Side chains at a nanobody interface with an Alistipes DUF1573 protein

The target is a DUF1573 domain-containing protein from Alistipes, possibly a single domain of it.

Target sequence: MHGSTDTLRFGRLGSGEIAVLRFQLENTSAKPLVILSTQRSCGCISLDHDAQPLAPGQARTLEMTFDSRGEYGWQLKRMDLILSGARKPLRIFVEADIE

Starting nanobody: EVQLLESGGGEVQPGGSLRLSCAASGFTFDDSFLSWYRQAPGKQREWVSTIAPNDIPRYAESVKGRFTISRDNAKNTLYLQMSSLRAEDTAVYYCATAKDPSSLERPEAYDYWGQGTLVTVKP

The site lies mostly on strands. It includes the target's hydrophobic W74, L76 and F93, basic R9, K77, R78 and R91, and acidic E95 and D97, along with neighboring loop residues such as S41 and Y72.

All structures and effects on binding here are computed, not measured, and reflect how a structure prediction model judges the interface. Numbering runs sequentially along each chain and follows no antibody scheme. Each mutant is made from the best design so far, called the template, and mutated positions always belong to the binder.

1. The mutations are F to Y at position 33 in CDR1 and K to Y at position 99 in CDR3. F33 rests on target L76, while K99 makes a backbone hydrogen bond to target R78 and holds a like charge near it. The mutant comes out ahead in the prediction and becomes the template. Y33 keeps its packing and adds a hydrogen bond to the L76 backbone, and Y99 keeps its backbone bond and lies against R78. The added hydroxyl, the new packing and relief of repulsion may all help, but their effects cannot be separated.

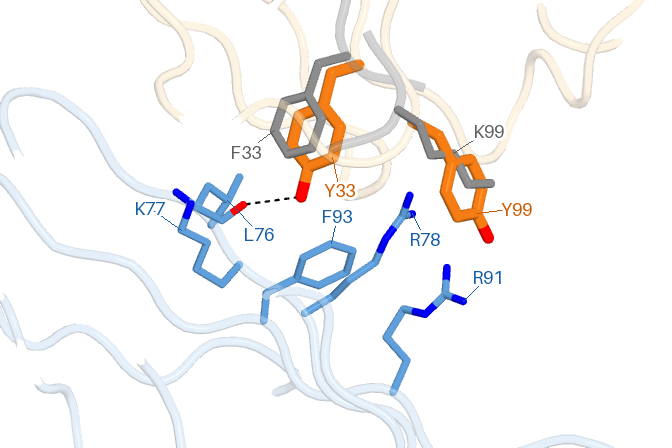
F to Y at position 33 and K to Y at position 99, with old side chains gray, new ones orange, and target residues including L76 and R78 blue. In every panel, a dashed line is a polar contact in that particular model; a bond that most other predictions lack is treated as absent in the text.

2. In CDR3, Y to L at position 99 is paired with S to I at position 103. Y99 contacts target R78, and S103 hydrogen-bonds to the backbone of target Y72. The pair is computed to be strongly unfavorable. No reliable binding arrangement emerges, so lost aromatic packing and a lost serine hydroxyl are only candidate causes.

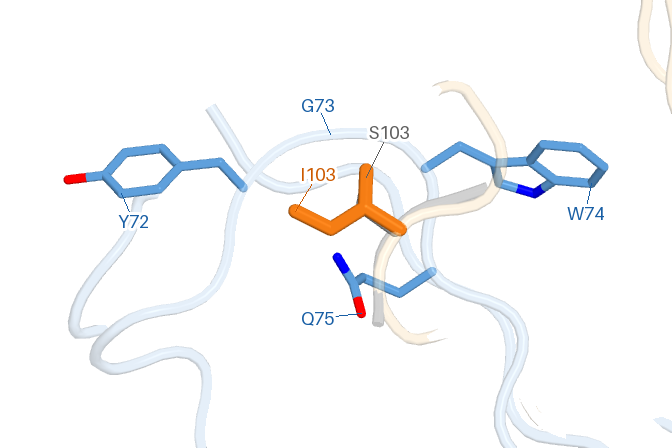
S to I at position 103, beside target Y72, G73, W74 and Q75.

3. R to L at position 58 changes a CDR2 residue that lies on target W74 and forms salt bridges with target E95 and D97. This mutant comes out behind in the prediction. Leucine touches target W74, L76 and E95, but nonpolar contact probably cannot replace charge pairing at this acidic patch.

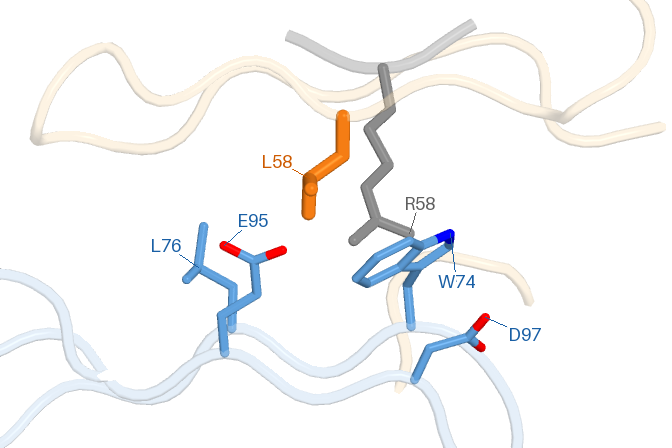
R to L at position 58, with target W74, L76, E95 and D97.

4. CDR3 receives E to D at position 105 and A to S at position 109. E105 leans on target W74, and A109 has no consistent target contact. The result is computed to be favorable, and both mutations enter the template. D105 stays against W74 and hydrogen-bonds to its backbone, binder S103 gains a bond to target Q75, and S109 still has no steady partner. The shorter acid may seat the loop better, offsetting some lost CDR2 contacts, although neither mutation is tested alone.

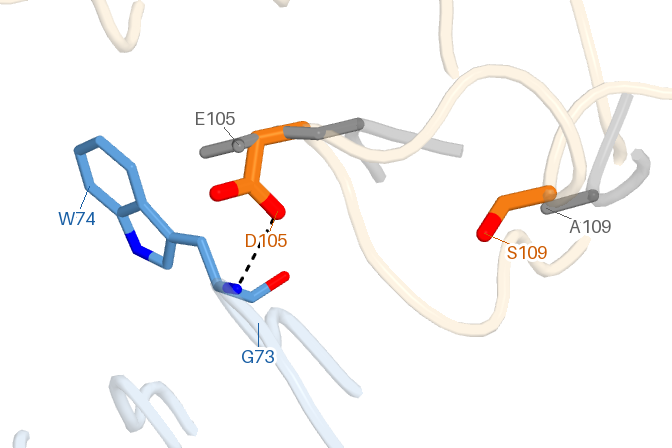
E to D at position 105 and A to S at position 109, with target G73 and W74.

5. P to T at position 57 replaces a CDR2 proline that makes no lasting contact with the target. The mutant comes out ahead in the prediction and is carried forward. T57 only grazes target W74, but its neighbors adjust: binder T50 and N54 recover contacts with target W74 and T7, respectively, and binder I56 meets target L76. Binder R58 also no longer sits near the like charge of target R9. Removing proline's backbone constraint plausibly lets the loop settle.

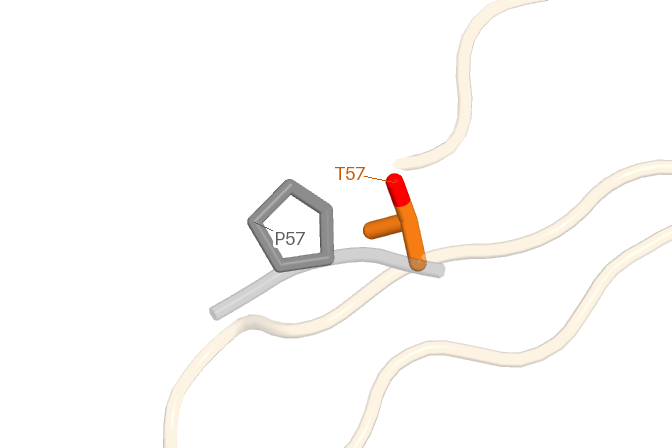
P to T at position 57, with no target residue near enough to draw.

6. The mutation is N to W at position 54 in CDR2, where asparagine hydrogen-bonds to target T7 and rests against target F93. In the prediction it falls far behind. Tryptophan reaches target T5, R91 and F93 but gives up the T7 bond, suggesting that a small polar group suits this spot better than added surface.

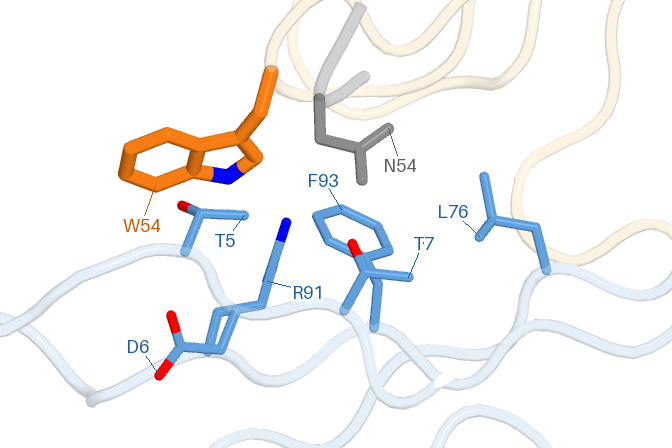
N to W at position 54, near target T5, T7, R91 and F93.

7. S to W at position 102 alters a CDR3 residue whose backbone hydrogen-bonds to target Q75 and K77. The change is computed to be unfavorable. Those bonds survive, while binder D105 loses its packing against target W74. The bulky ring may disturb the loop, though the contacts explain little here.

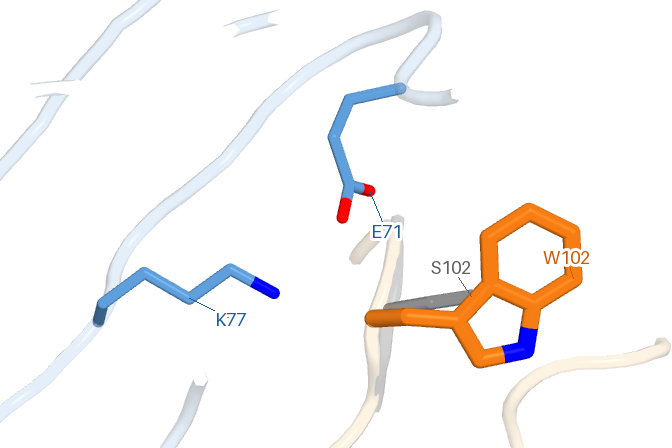
S to W at position 102, with target E71 and K77.

8. This mutant combines D to L at position 31 in CDR1 with R to Y at position 58. D31 forms salt bridges with target R78 and R91 and a backbone bond to R78, while R58 engages target W74, E95 and D97. It comes out far behind in the prediction. The model cannot place the binder with confidence, perhaps because charge pairing is removed at both the basic and the acidic patch.

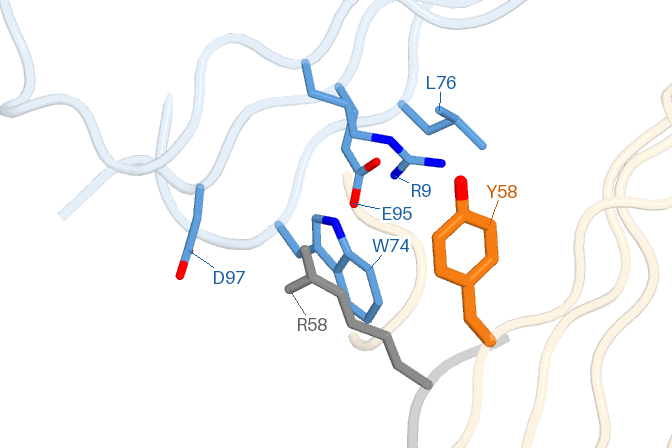
R to Y at position 58, near target R9, W74, E95 and D97.

9. CDR2 takes P to N at position 53 and N to D at position 54. P53 brushes target R78 and F93, and N54 contacts target T7 and F93. Together they are computed to be strongly unfavorable. The binder shifts, with N53 bonding to T7 and D54 forming a salt bridge with target R9. Binder D31 loses its hold on R78, and Y33 its bond to the target L76 backbone, so the new CDR2 contacts seem to come at the expense of CDR1.

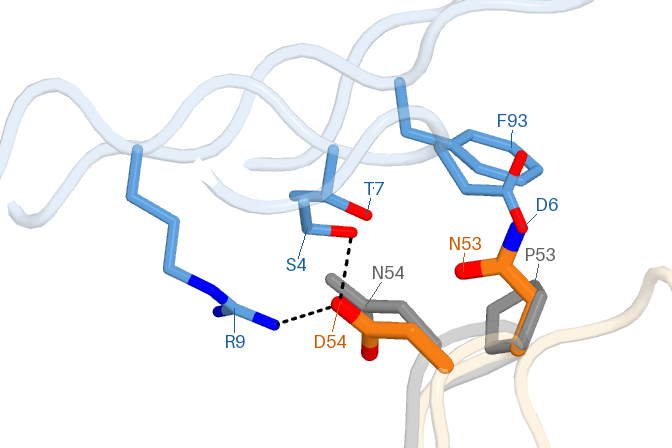
P to N at position 53 and N to D at position 54, with the old binder laid onto the new pose near target T7, R9 and F93.

10. S to T at position 103 accompanies L to W at position 104. S103 bonds to target Y72 and Q75, while L104 lies against target W74 and L76 and pairs backbone to backbone with W74. The prediction puts this mutant far behind, without a dependable structure of the complex. Larger side chains may crowd this closely fitted stretch of CDR3.

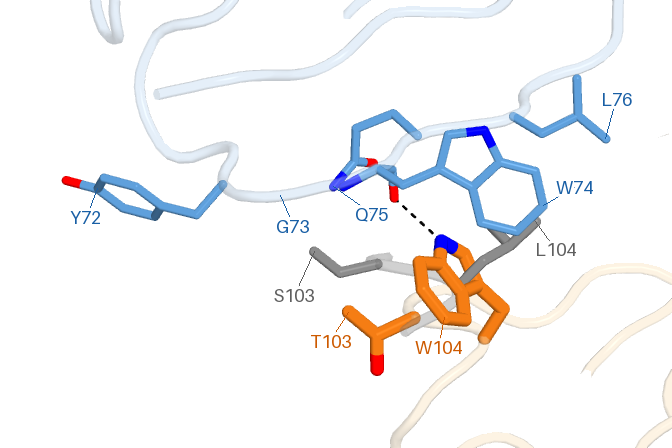
S to T at position 103 and L to W at position 104, with target Y72 through L76.

11. The mutations are Y to M at position 99 and L to R at position 104. Y99 lies along target R78, and L104 against target W74 and L76. The combination is computed to be highly unfavorable. The binder's placement is uncertain, but a charge on hydrophobic surface is a likely cost, and losing the tyrosine ring may add to it.

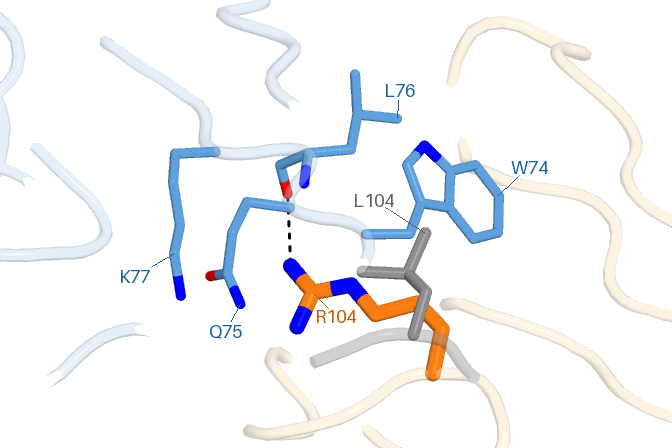
L to R at position 104, beside target W74, Q75, L76 and K77.

12. Y to V at position 33 replaces the ring that covers target L76 and hydrogen-bonds to its backbone. The mutant comes out behind in the prediction. Valine keeps no regular target contact and is probably too short to reach. Binder W47 and I56 also lose their packing.

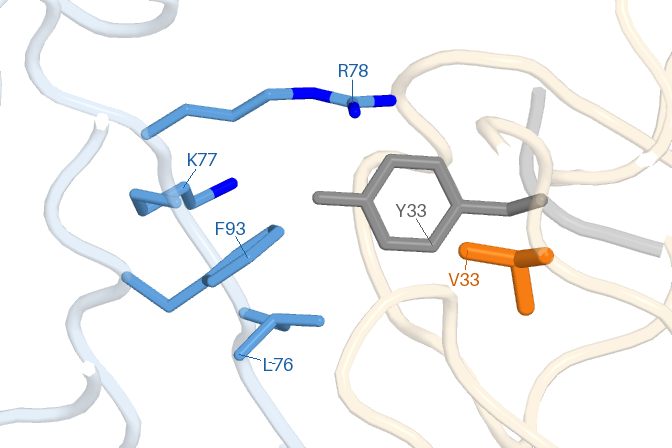
Y to V at position 33, with target L76, K77, R78 and F93.

13. S to Q at position 102 is joined by L to F at position 104. The S102 backbone bonds to target Q75 and K77, and L104 contacts target W74 and L76. This pair is computed to be strongly unfavorable. Q102 retains only the K77 bond, and F104 touches W74 without the backbone pairing or the L76 contact. Binder S103 loses its hydrogen bonds too, suggesting that the extra bulk unseats the loop.

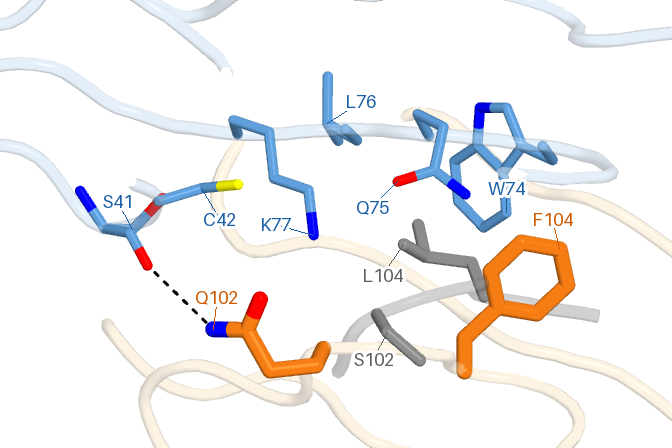
S to Q at position 102 and L to F at position 104, near target W74 through K77.

14. Here P to R at position 53 comes with S to E at position 102. P53 lightly touches target R78 and F93, and S102 bonds to target Q75 and K77. The mutant lands far behind in the prediction. R53 lies on F93 but brings positive charge near R78, which loses its bond to the binder's D31 backbone, and E102 loses the K77 bond. Repulsion and loop distortion could both contribute.

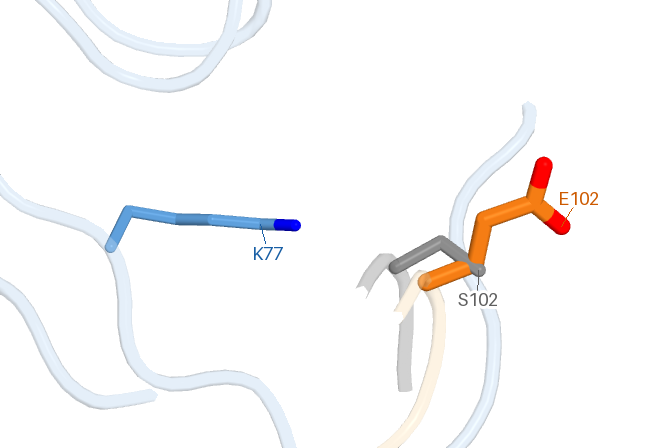
S to E at position 102, beside target K77.

15. CDR3 receives Y to R at position 99 and D to L at position 100. Y99 lies against target R78, while D100 forms a salt bridge with it and touches target S41. The computed effect is very unfavorable. R99 loses the backbone bond and puts a like charge beside R78, and L100 keeps only the S41 contact. A surface that complemented this arginine now probably repels it.

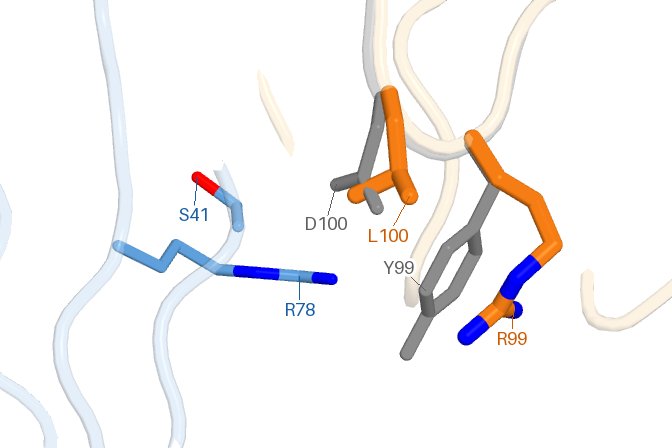
Y to R at position 99 and D to L at position 100, with target S41 and R78.

16. T to R at position 50 changes a CDR2 residue that sits against target W74. This mutant comes out far behind in the prediction. No trustworthy pose is found, and a reasonable inference is that a long, charged side chain does not fit beside the tryptophan.

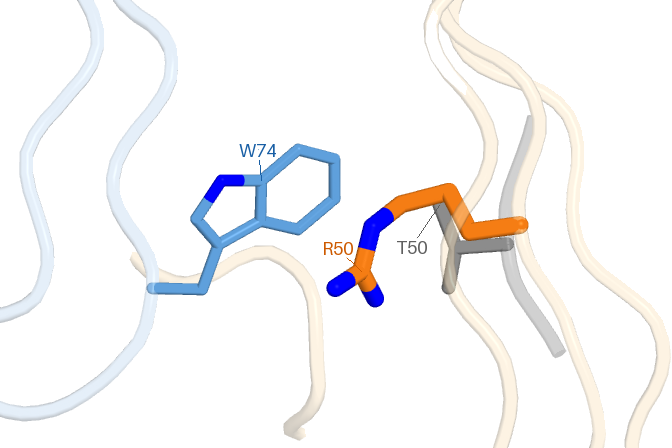
T to R at position 50, beside target W74.

17. N to Y at position 54 is combined with R to W at position 58. N54 contacts target T7 and F93, and R58 contacts target W74, E95 and D97. The pair is computed to be strongly unfavorable, and the binding geometry is left unresolved. As in mutants 3 and 6, specific polar contacts seem hard to replace with hydrophobic surface.

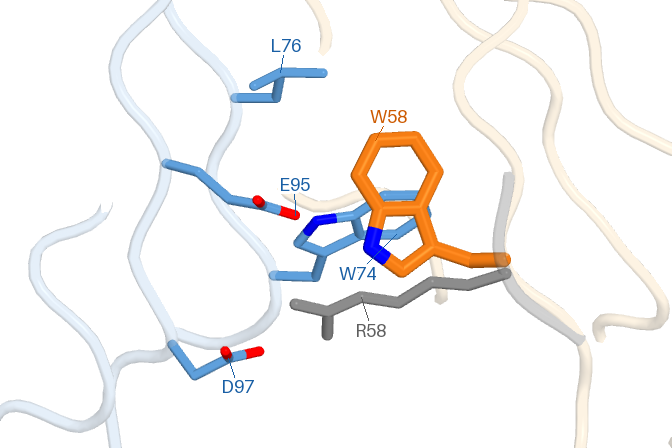
R to W at position 58, with the mutant laid onto the template's pose near target W74, L76, E95 and D97.

18. The mutations are S to R at position 103 and D to R at position 105. S103 hydrogen-bonds to target Y72 and Q75, and D105 to the backbone of target W74. In the prediction the mutant ends up far behind. R103 merely skims target G70 and Y72, R105 hardly meets W74, and binder L104 loses its backbone pairing. Long side chains apparently cannot reproduce the close hydrogen bonding of the short ones.

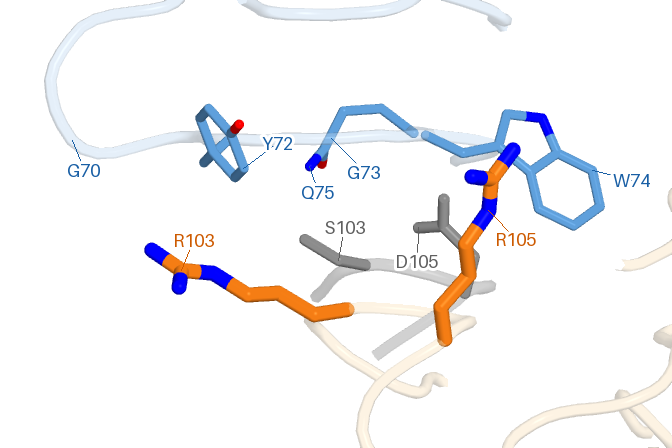
S to R at position 103 and D to R at position 105, near target G70, Y72, W74 and Q75.

The best design overall is mutant 5, which carries Y33, T57, Y99, D105 and S109. It comes out far ahead of the starting nanobody in the prediction, and its interface is modelled with confidence.

Final sequence: EVQLLESGGGEVQPGGSLRLSCAASGFTFDDSYLSWYRQAPGKQREWVSTIAPNDITRYAESVKGRFTISRDNAKNTLYLQMSSLRAEDTAVYYCATAYDPSSLDRPESYDYWGQGTLVTVKP

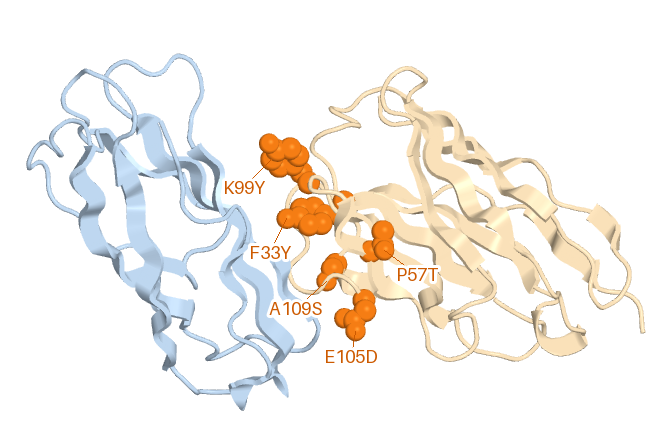
The whole final complex, with the target pale blue, the binder pale orange, and side chains that differ from the start as orange spheres.

The predictions favor a binder that surrounds target W74 and L76 while hydrogen-bonding to the nearby backbone. In CDR3, this means small polar residues at 102 and 103, leucine at 104 and a short acid at 105. Binder W47 and a compact T50 add packing on W74, and tyrosine at 33 offers L76 both a ring and a hydroxyl. CDR2 fares best with asparagine at 54, facing target T7 and F93, and with threonine in place of proline at 57.

Around this core, the predictions favor complementary charge: acids at binder 31 and 100 for the basic patch around target R78, a neutral aromatic at 99 beside that arginine, and arginine at 58 for target E95 and D97. They disfavor positive charge near R78, a short side chain at 33, and added bulk at 50, 54 or 102 through 105. Several of these preferences rest on paired mutations, so they are less certain for any single position.